Researcher: The target is a TetR family transcriptional regulator from Pseudomonadota.

Target sequence: MKMTKTAQTAATKARLETVAREIFAERGFEAVSAEELVAKAEVTRGALYHHYDGKEGLFAAVVETVMRELHAELVRETAALADPLLALERGIGVFLKACSEPAMQRILLVDAPAVLGWQRWREMDAKYGLGLIRQALSAAVSMGLLEKREVDVLAHLLLGSLTEAAMVIARSPNPSKARKAAERALASMIEACRVR

Starting minibinder: DEDEDEDEVSVLLDDGNGIPPKKVRFKKSEFEFDEKTGVYSLKKPKREYIDVDGEEELYNVPVRVFRNKDGEIEPWGAPYPVDEDRDRDR

This is the structural model for those sequences.
Amino acid sequence: MKMTKTAQTAATKARLETVAREIFAERGFEAVSAEELVAKAEVTRGALYHHYDGKEGLFAAVVETVMRELHAELVRETAALADPLLALERGIGVFLKACSEPAMQRILLVDAPAVLGWQRWREMDAKYGLGLIRQALSAAVSMGLLEKREVDVLAHLLLGSLTEAAMVIARSPNPSKARKAAERALASMIEACRVR
Amino acid sequence: DEDEDEDEVSVLLDDGNGIPPKKVRFKKSEFEFDEKTGVYSLKKPKREYIDVDGEEELYNVPVRVFRNKDGEIEPWGAPYPVDEDRDRDR
């Protein structure tokens, strides 16, 4: 079967991202050289620079892939819930549990802010999280479950709270206890916004 | 709107993250009703091809509709890509 140049490029990028994700998760960004990445993925250093502009660009692509997968999981896990506030609470639980895994913490919470910088990291966080929160809050307001308010501002505040909760869990000597406490706190914050 | 098409409802897809808006039709028989919330939810996510950056990708489309405070039918939901390992029909 003939592979097109587009298909060959996609296959090369997929190999490199798969290898990179595994290594970044296991050893962290700083411990891995571009040379090791290209060798293990069986691609050239030129291909790395052509497709990703080096190790940092490849890491950024891995972060985005991980965030995209988490977004899809959040939608999948909440798709059957008719109540938008229950969907929001379920999504919070899914997010915080995913962010409690060492591989996720290393890539998303430890290395990503340092490698991407604060602004790019926060922009990527919002790109994959804000829309879901905004949709659930808007539906809740339209259903009369929440009082009318600035939904966009509330969504940003909730996203910021979620990100901070994930950081608290990552730094905790008892992550399981910290996660449960964060879930309770966030649920209470949402409950405080309910009508009646 | 129930007064124009007793068996169908149209929903505008929007995942909040930049998937191009797409109007998709569903039969009302494809929904189940939750009496606690007044929400109609698709019994199964509908699979649709969605054009993302010039390539068609297969997505699951889970849709919920409800009657808002103004009496209008309002949808909410986001599509997500098919994941062969998780979405396999068993």

Modeller: All structures and binding effects here are computed, not measured.

Researcher: Round 1 edits the binder with D15P, in a loop, and G77R, in strand 8. What happens?

Modeller: The pair is predicted to be harmful. Both positions only graze the target beforehand. R77 adds a hydrogen bond to target T78, but the binder's D34 and T37 leave target A82 and D83, and its E74 loses a hydrogen bond to target S142. A stiffer loop or a bulky arginine may shift the fit. The starting design remains the baseline.

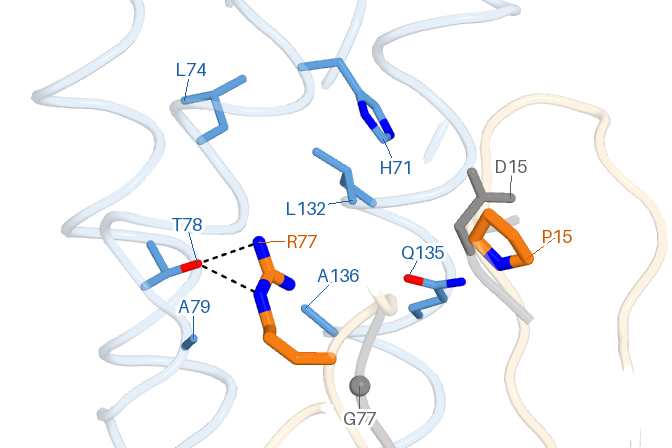
G77R and D15P near target H71, T78 and Q135, with old side chains gray, new ones orange and target residues blue. Only one of the repeated predictions is pictured each time, with dashes for its possible hydrogen bonds; the text counts only contacts that most of the models share.

Researcher: Round 2 makes the loop edits N17V and K69Q.

Modeller: Predicted affinity rises, and both enter the baseline. V17 gives up asparagine's hydrogen bond to target H71 but lies against both H71 and Y128, rings that plausibly suit a nonpolar neighbour. Q69 keeps lysine's backbone hydrogen bond to target S142. The visible change is at 17, though neither edit is tested alone.

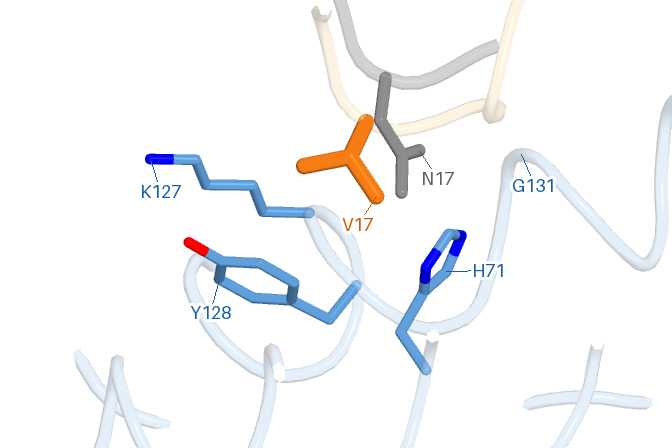
N17V beside target H71, K127 and Y128.

Researcher: What about N68S, Y80Q and R90N in round 3?

Modeller: A large predicted loss, with no reliable bound arrangement. In the baseline, N68 on strand 7 touches target S142, Y80 on strand 8 covers target V75, R76 and A79, and R90 at the tail has no lasting contact. Losing the broad aromatic ring is a plausible cause, but the other edits could contribute.

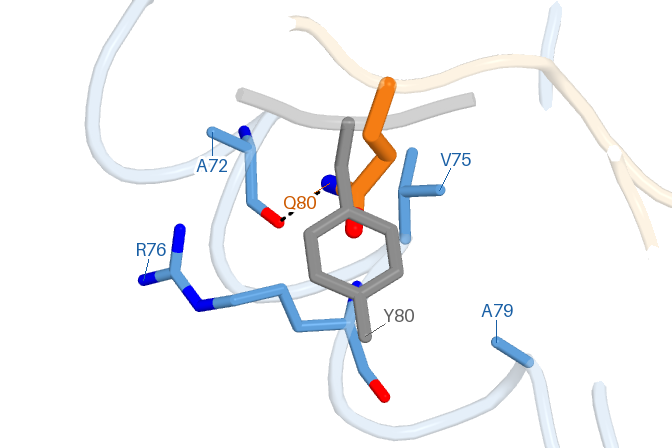
Y80Q with target A72, V75, R76 and A79.

Researcher: Round 4 brings S41V in strand 5 and P62V in strand 7.

Modeller: These are expected to help, and both are carried forward. S41 has no stable contact, whereas V41 rests on target A80 and A82. V62 sits on target A79, as proline does, and the binder's D34 and T37 regain their contacts. Valine favors strands and can cover exposed alanine methyl groups, so either edit may be useful.

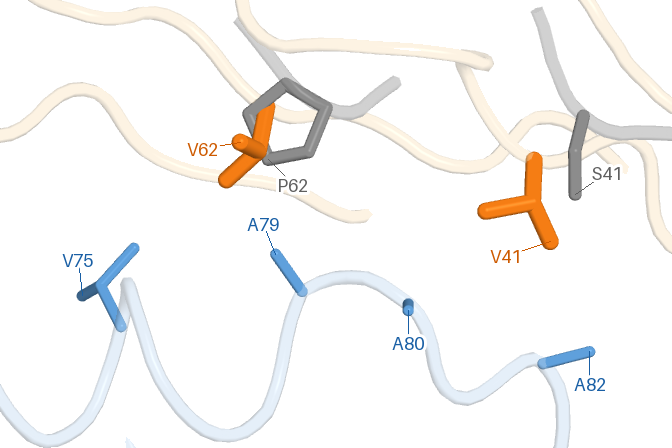
S41V and P62V near target A79, A80 and A82.

Researcher: Round 5 combines V24I, F66Y and A78G.

Modeller: That design is far less likely to bind, by the model. Position 24, in strand 3, stays off the target. Y66, in strand 7, meets target A139, S142 and M143 just as phenylalanine does. In strand 8, G78 lacks the methyl group that touches target V75, and the binder's Q69 and E74 lose contacts too. Glycine may leave a gap and loosen the strand, though the edits are not separated.

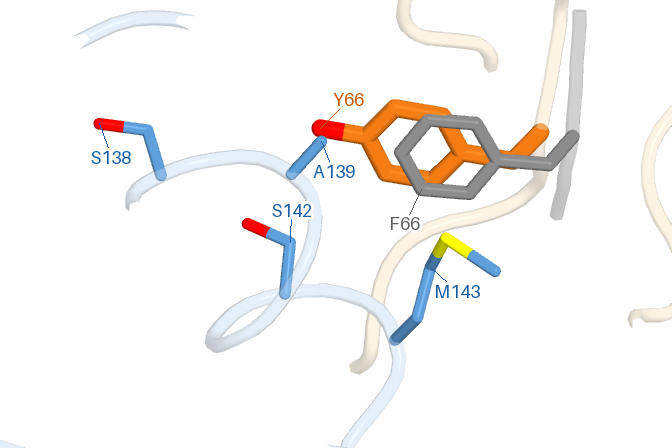
F66Y against target A139, S142 and M143.

Researcher: How do V39A, Y80L and R86M fare in round 6?

Modeller: Predicted affinity falls sharply, and no dependable complex emerges. The edits shrink V39, which sits on target A82 and M143 from strand 5, replace the ring at 80, and remove the salt bridge from loop residue R86 to target E73. Any of these could matter.

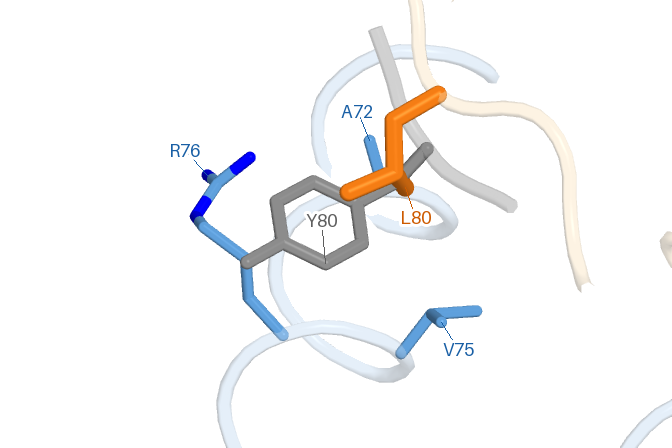
Y80L with target A72, V75 and R76.

Researcher: Round 7 tries D34N, in strand 4, with F66M.

Modeller: They are expected to hurt. N34 still touches target A82, and M66 keeps phenylalanine's partners, but the binder's W76 slips off target Q135 and A136. A flexible methionine may support that neighbouring tryptophan less well than a ring, although the lost charge at 34 could also count.

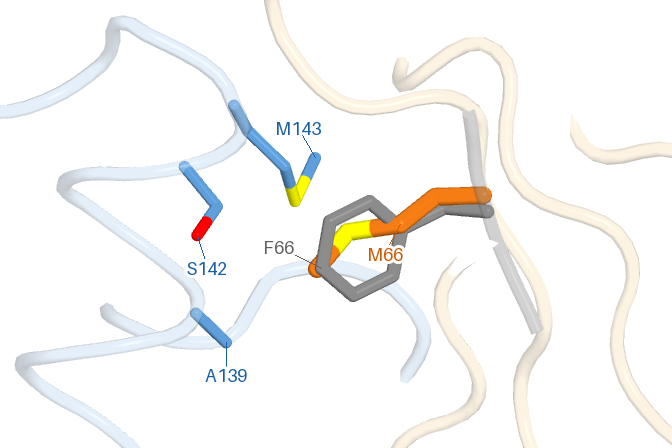
F66M beside target A139, S142 and M143.

Researcher: Round 8 has E2V and D3E, in strand 1, plus F66Y.

Modeller: A predicted gain, making this the baseline. The contacts don't explain it: positions 2 and 3 remain away from the target, and Y66 retains target A139, S142 and M143. Tyrosine is evidently tolerated, which points suspicion for round 5 toward A78G or V24I, but it cannot take sole credit here.

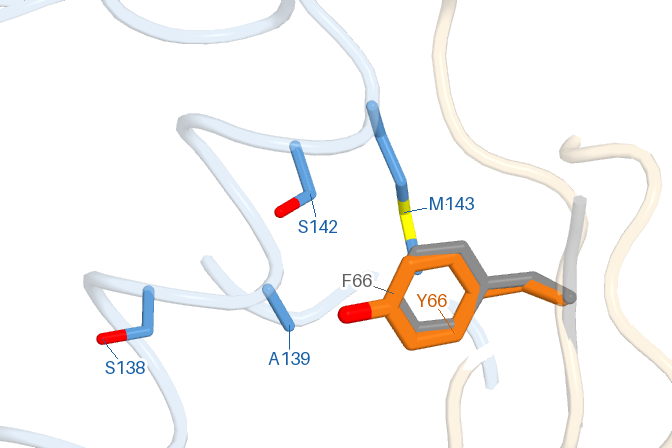
F66Y near target S138, A139, S142 and M143.

Researcher: In round 9, D34N comes with Y80F.

Modeller: The combination is predicted to be harmful. N34 stays on target A82, F80 stays on target A72, V75 and R76, and the binder's R86 even gains a salt bridge to target E77. These contacts offer no explanation. Either the tyrosine hydroxyl or the aspartate charge may matter, and D34N also appears in round 7's predicted loss.

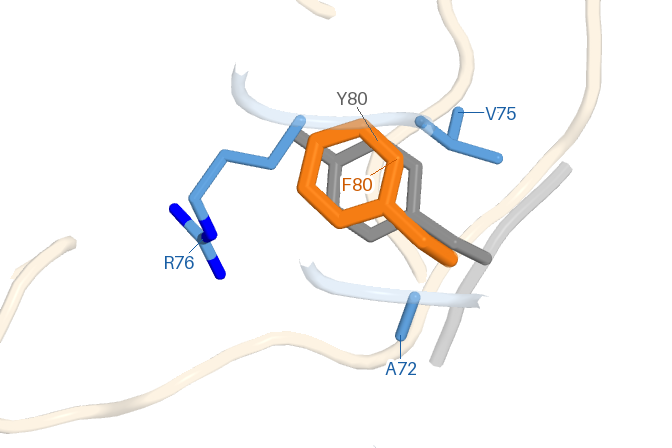
Y80F against target A72, V75 and R76.

Researcher: Round 10 pairs D15Q with R64L, in strand 7.

Modeller: This is expected to hurt badly. R64 hydrogen-bonds to the backbone of target T78 and L81, where a helix ends and leaves carbonyl oxygens available. Leucine cannot donate those bonds and only touches target A82, while the binder's V41 loses its contacts. Q15 trades a backbone hydrogen bond to target H71 for a bond to Q135. Losing the arginine seems the likelier cause.

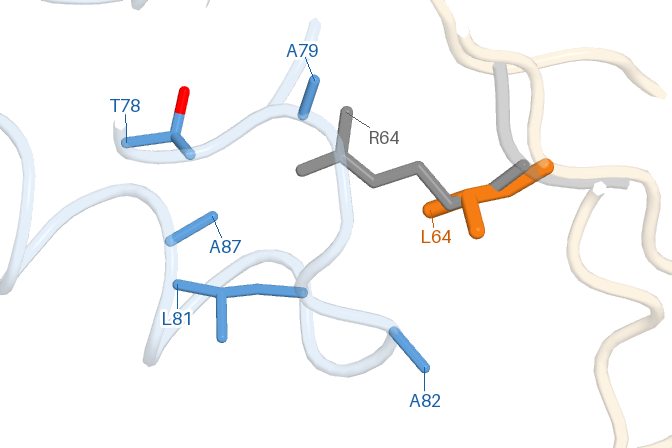
R64L near target T78, L81 and A82.

Researcher: And R64Q with Y80D in round 11?

Modeller: Another large predicted loss, this time without a credible docked structure. Glutamine can donate hydrogen bonds but lacks arginine's reach and charge, while aspartate puts a small charged group where a ring covers target A72 and V75. Both could plausibly weaken the interface.

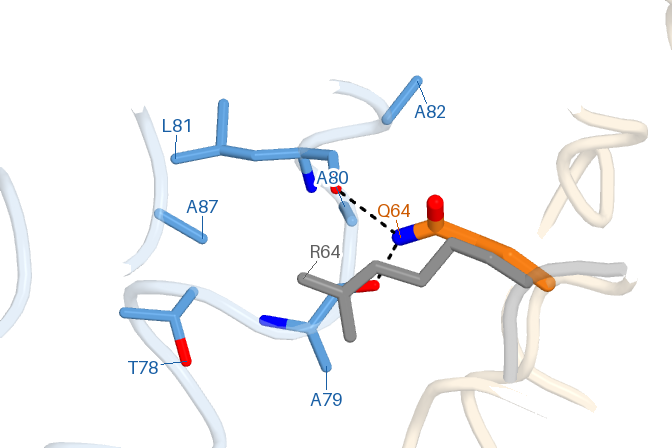
R64Q with target T78, A79 and L81.

Researcher: Round 12 introduces D15Y and, in strand 8, W76M.

Modeller: Predicted affinity drops steeply. W76 spans target D83, P84, A87, Q135, A136 and A139, whereas methionine reaches only P84. Y15 loses the backbone hydrogen bond to target H71 and finds no steady replacement. The tryptophan's broad face probably bridges the two target helices in a way a slim chain cannot, though D15Y may add to the damage.

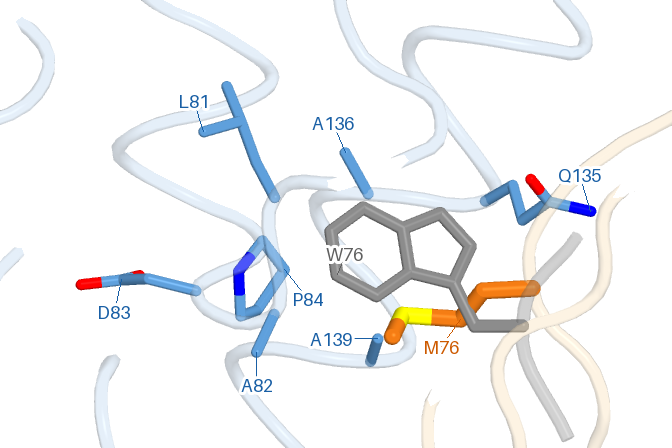
W76M among target P84, Q135, A136 and A139.

Researcher: What do V39M and A78V do in round 13?

Modeller: They make the design less likely to bind, by the model. V78 adds target L132 to its V75 contact, but M39 keeps only target M143 and loses A82. The binder's D34 and T37 also lift away. The larger side chains may push apart surfaces that already fit closely.

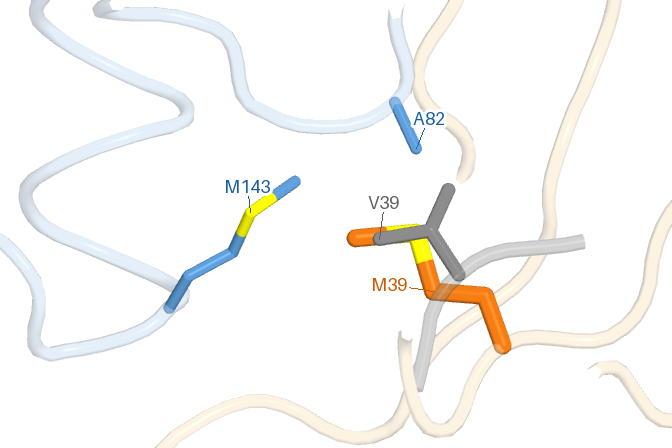
V39M beside target A82 and M143.

Researcher: Round 14 makes Y66R and, in strand 8, E74L.

Modeller: The result is a predicted loss. R66 gains a hydrogen bond to the backbone of target S142 but leaves A139, and L74 cannot keep glutamate's hydrogen bond to S142. The binder's Q69 loses its backbone bond there as well. This helix end seems to prefer a ring flanked by polar partners.

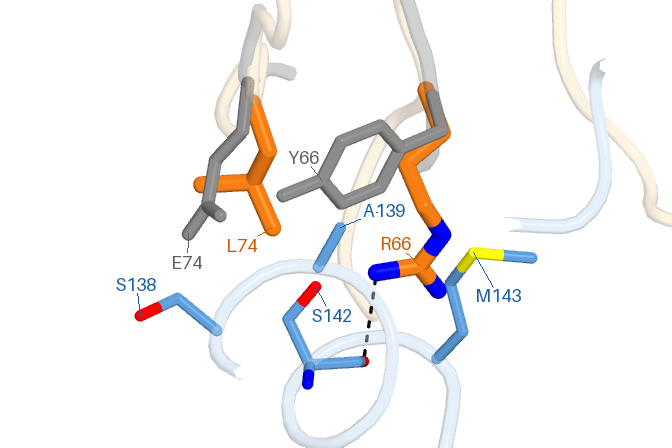
Y66R and E74L around target A139, S142 and M143.

Researcher: Round 15 applies V17S and V62P.

Modeller: Predicted affinity falls. S17 keeps target H71 but loses the K127 and Y128 contacts that valine makes. The restored proline still touches target A79. This fits a benefit from nonpolar coverage at 17, although proline's inability to donate a backbone hydrogen bond may also affect strand 7.

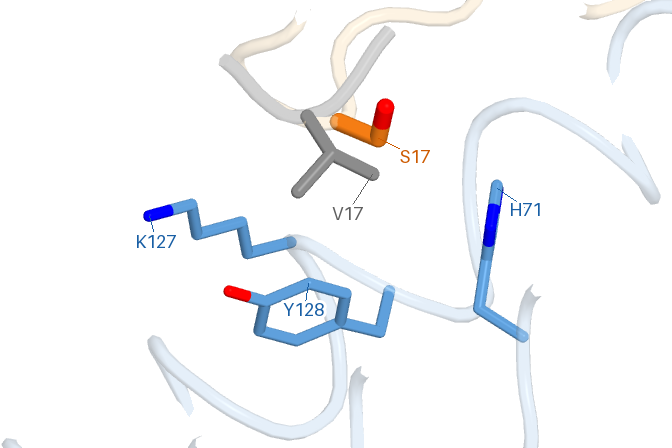
V17S near target H71, K127 and Y128.

Researcher: Round 16 combines D34M with R64L.

Modeller: These are predicted to be very harmful. M34 stays against target A82, while L64 touches target A80 and again forfeits the bonds to the T78 and L81 backbone. Every design lacking R64 shows a large predicted loss, whatever the accompanying edit, which suggests those bonds are an anchor.

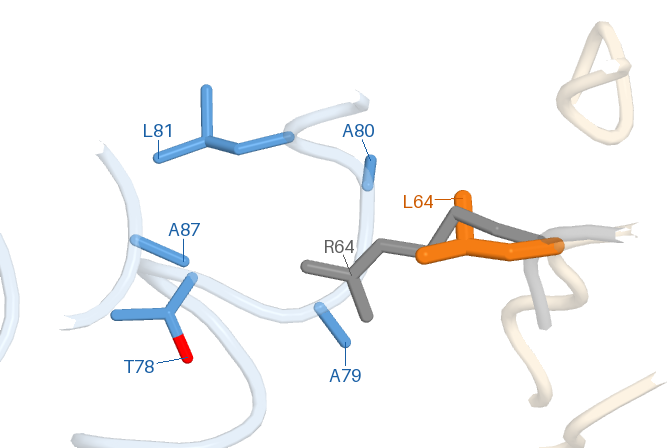
R64L with target T78, A80 and L81.

Researcher: Which design comes out best overall?

Modeller: The round 8 baseline, with E2V, D3E, N17V, S41V, P62V, F66Y and K69Q. It has a confidently modelled interface and a large predicted gain over the start.

Final sequence: DVEEDEDEVSVLLDDGVGIPPKKVRFKKSEFEFDEKTGVYVLKKPKREYIDVDGEEELYNVVVRVYRNQDGEIEPWGAPYPVDEDRDRDR

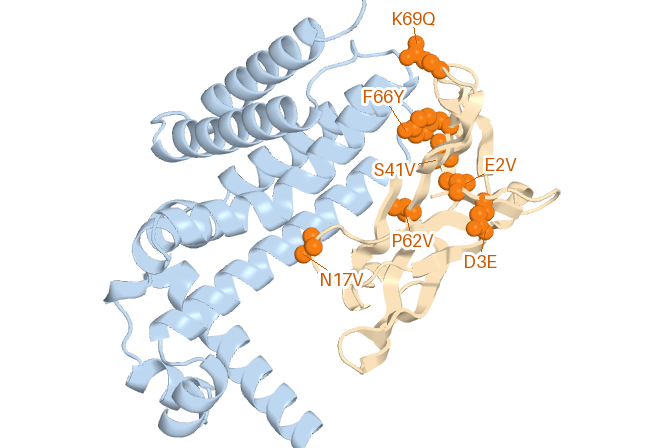
The final complex, with the target pale blue, the binder pale orange and the changed side chains as orange spheres.

Researcher: So what does this target want from a binder?

Modeller: The edits come in groups, so single positions are inferences. The predictions favor arginine at binder position 64, bonding to the backbone of target T78 and L81, and broad rings on the target's helices: W76 between P84 and A139, Y80 over A72, V75 and R76, and tyrosine or phenylalanine at 66 against M143.

Around these, they favor compact nonpolar side chains: valines at 39, 41 and 62 over the target's A79 to A82 stretch, valine at 17 against target Y128, and alanine at 78 against target V75. They also favor keeping the binder's D15 and D34, and the hydrogen bonds from its Q69 backbone and E74 to target S142.

The changes to avoid, by the model, are replacing the arginine, trading rings for smaller or flexible chains, and resizing the close-fitting residues at 39 and 78. A new hydrogen bond or salt bridge does not by itself bring a predicted gain.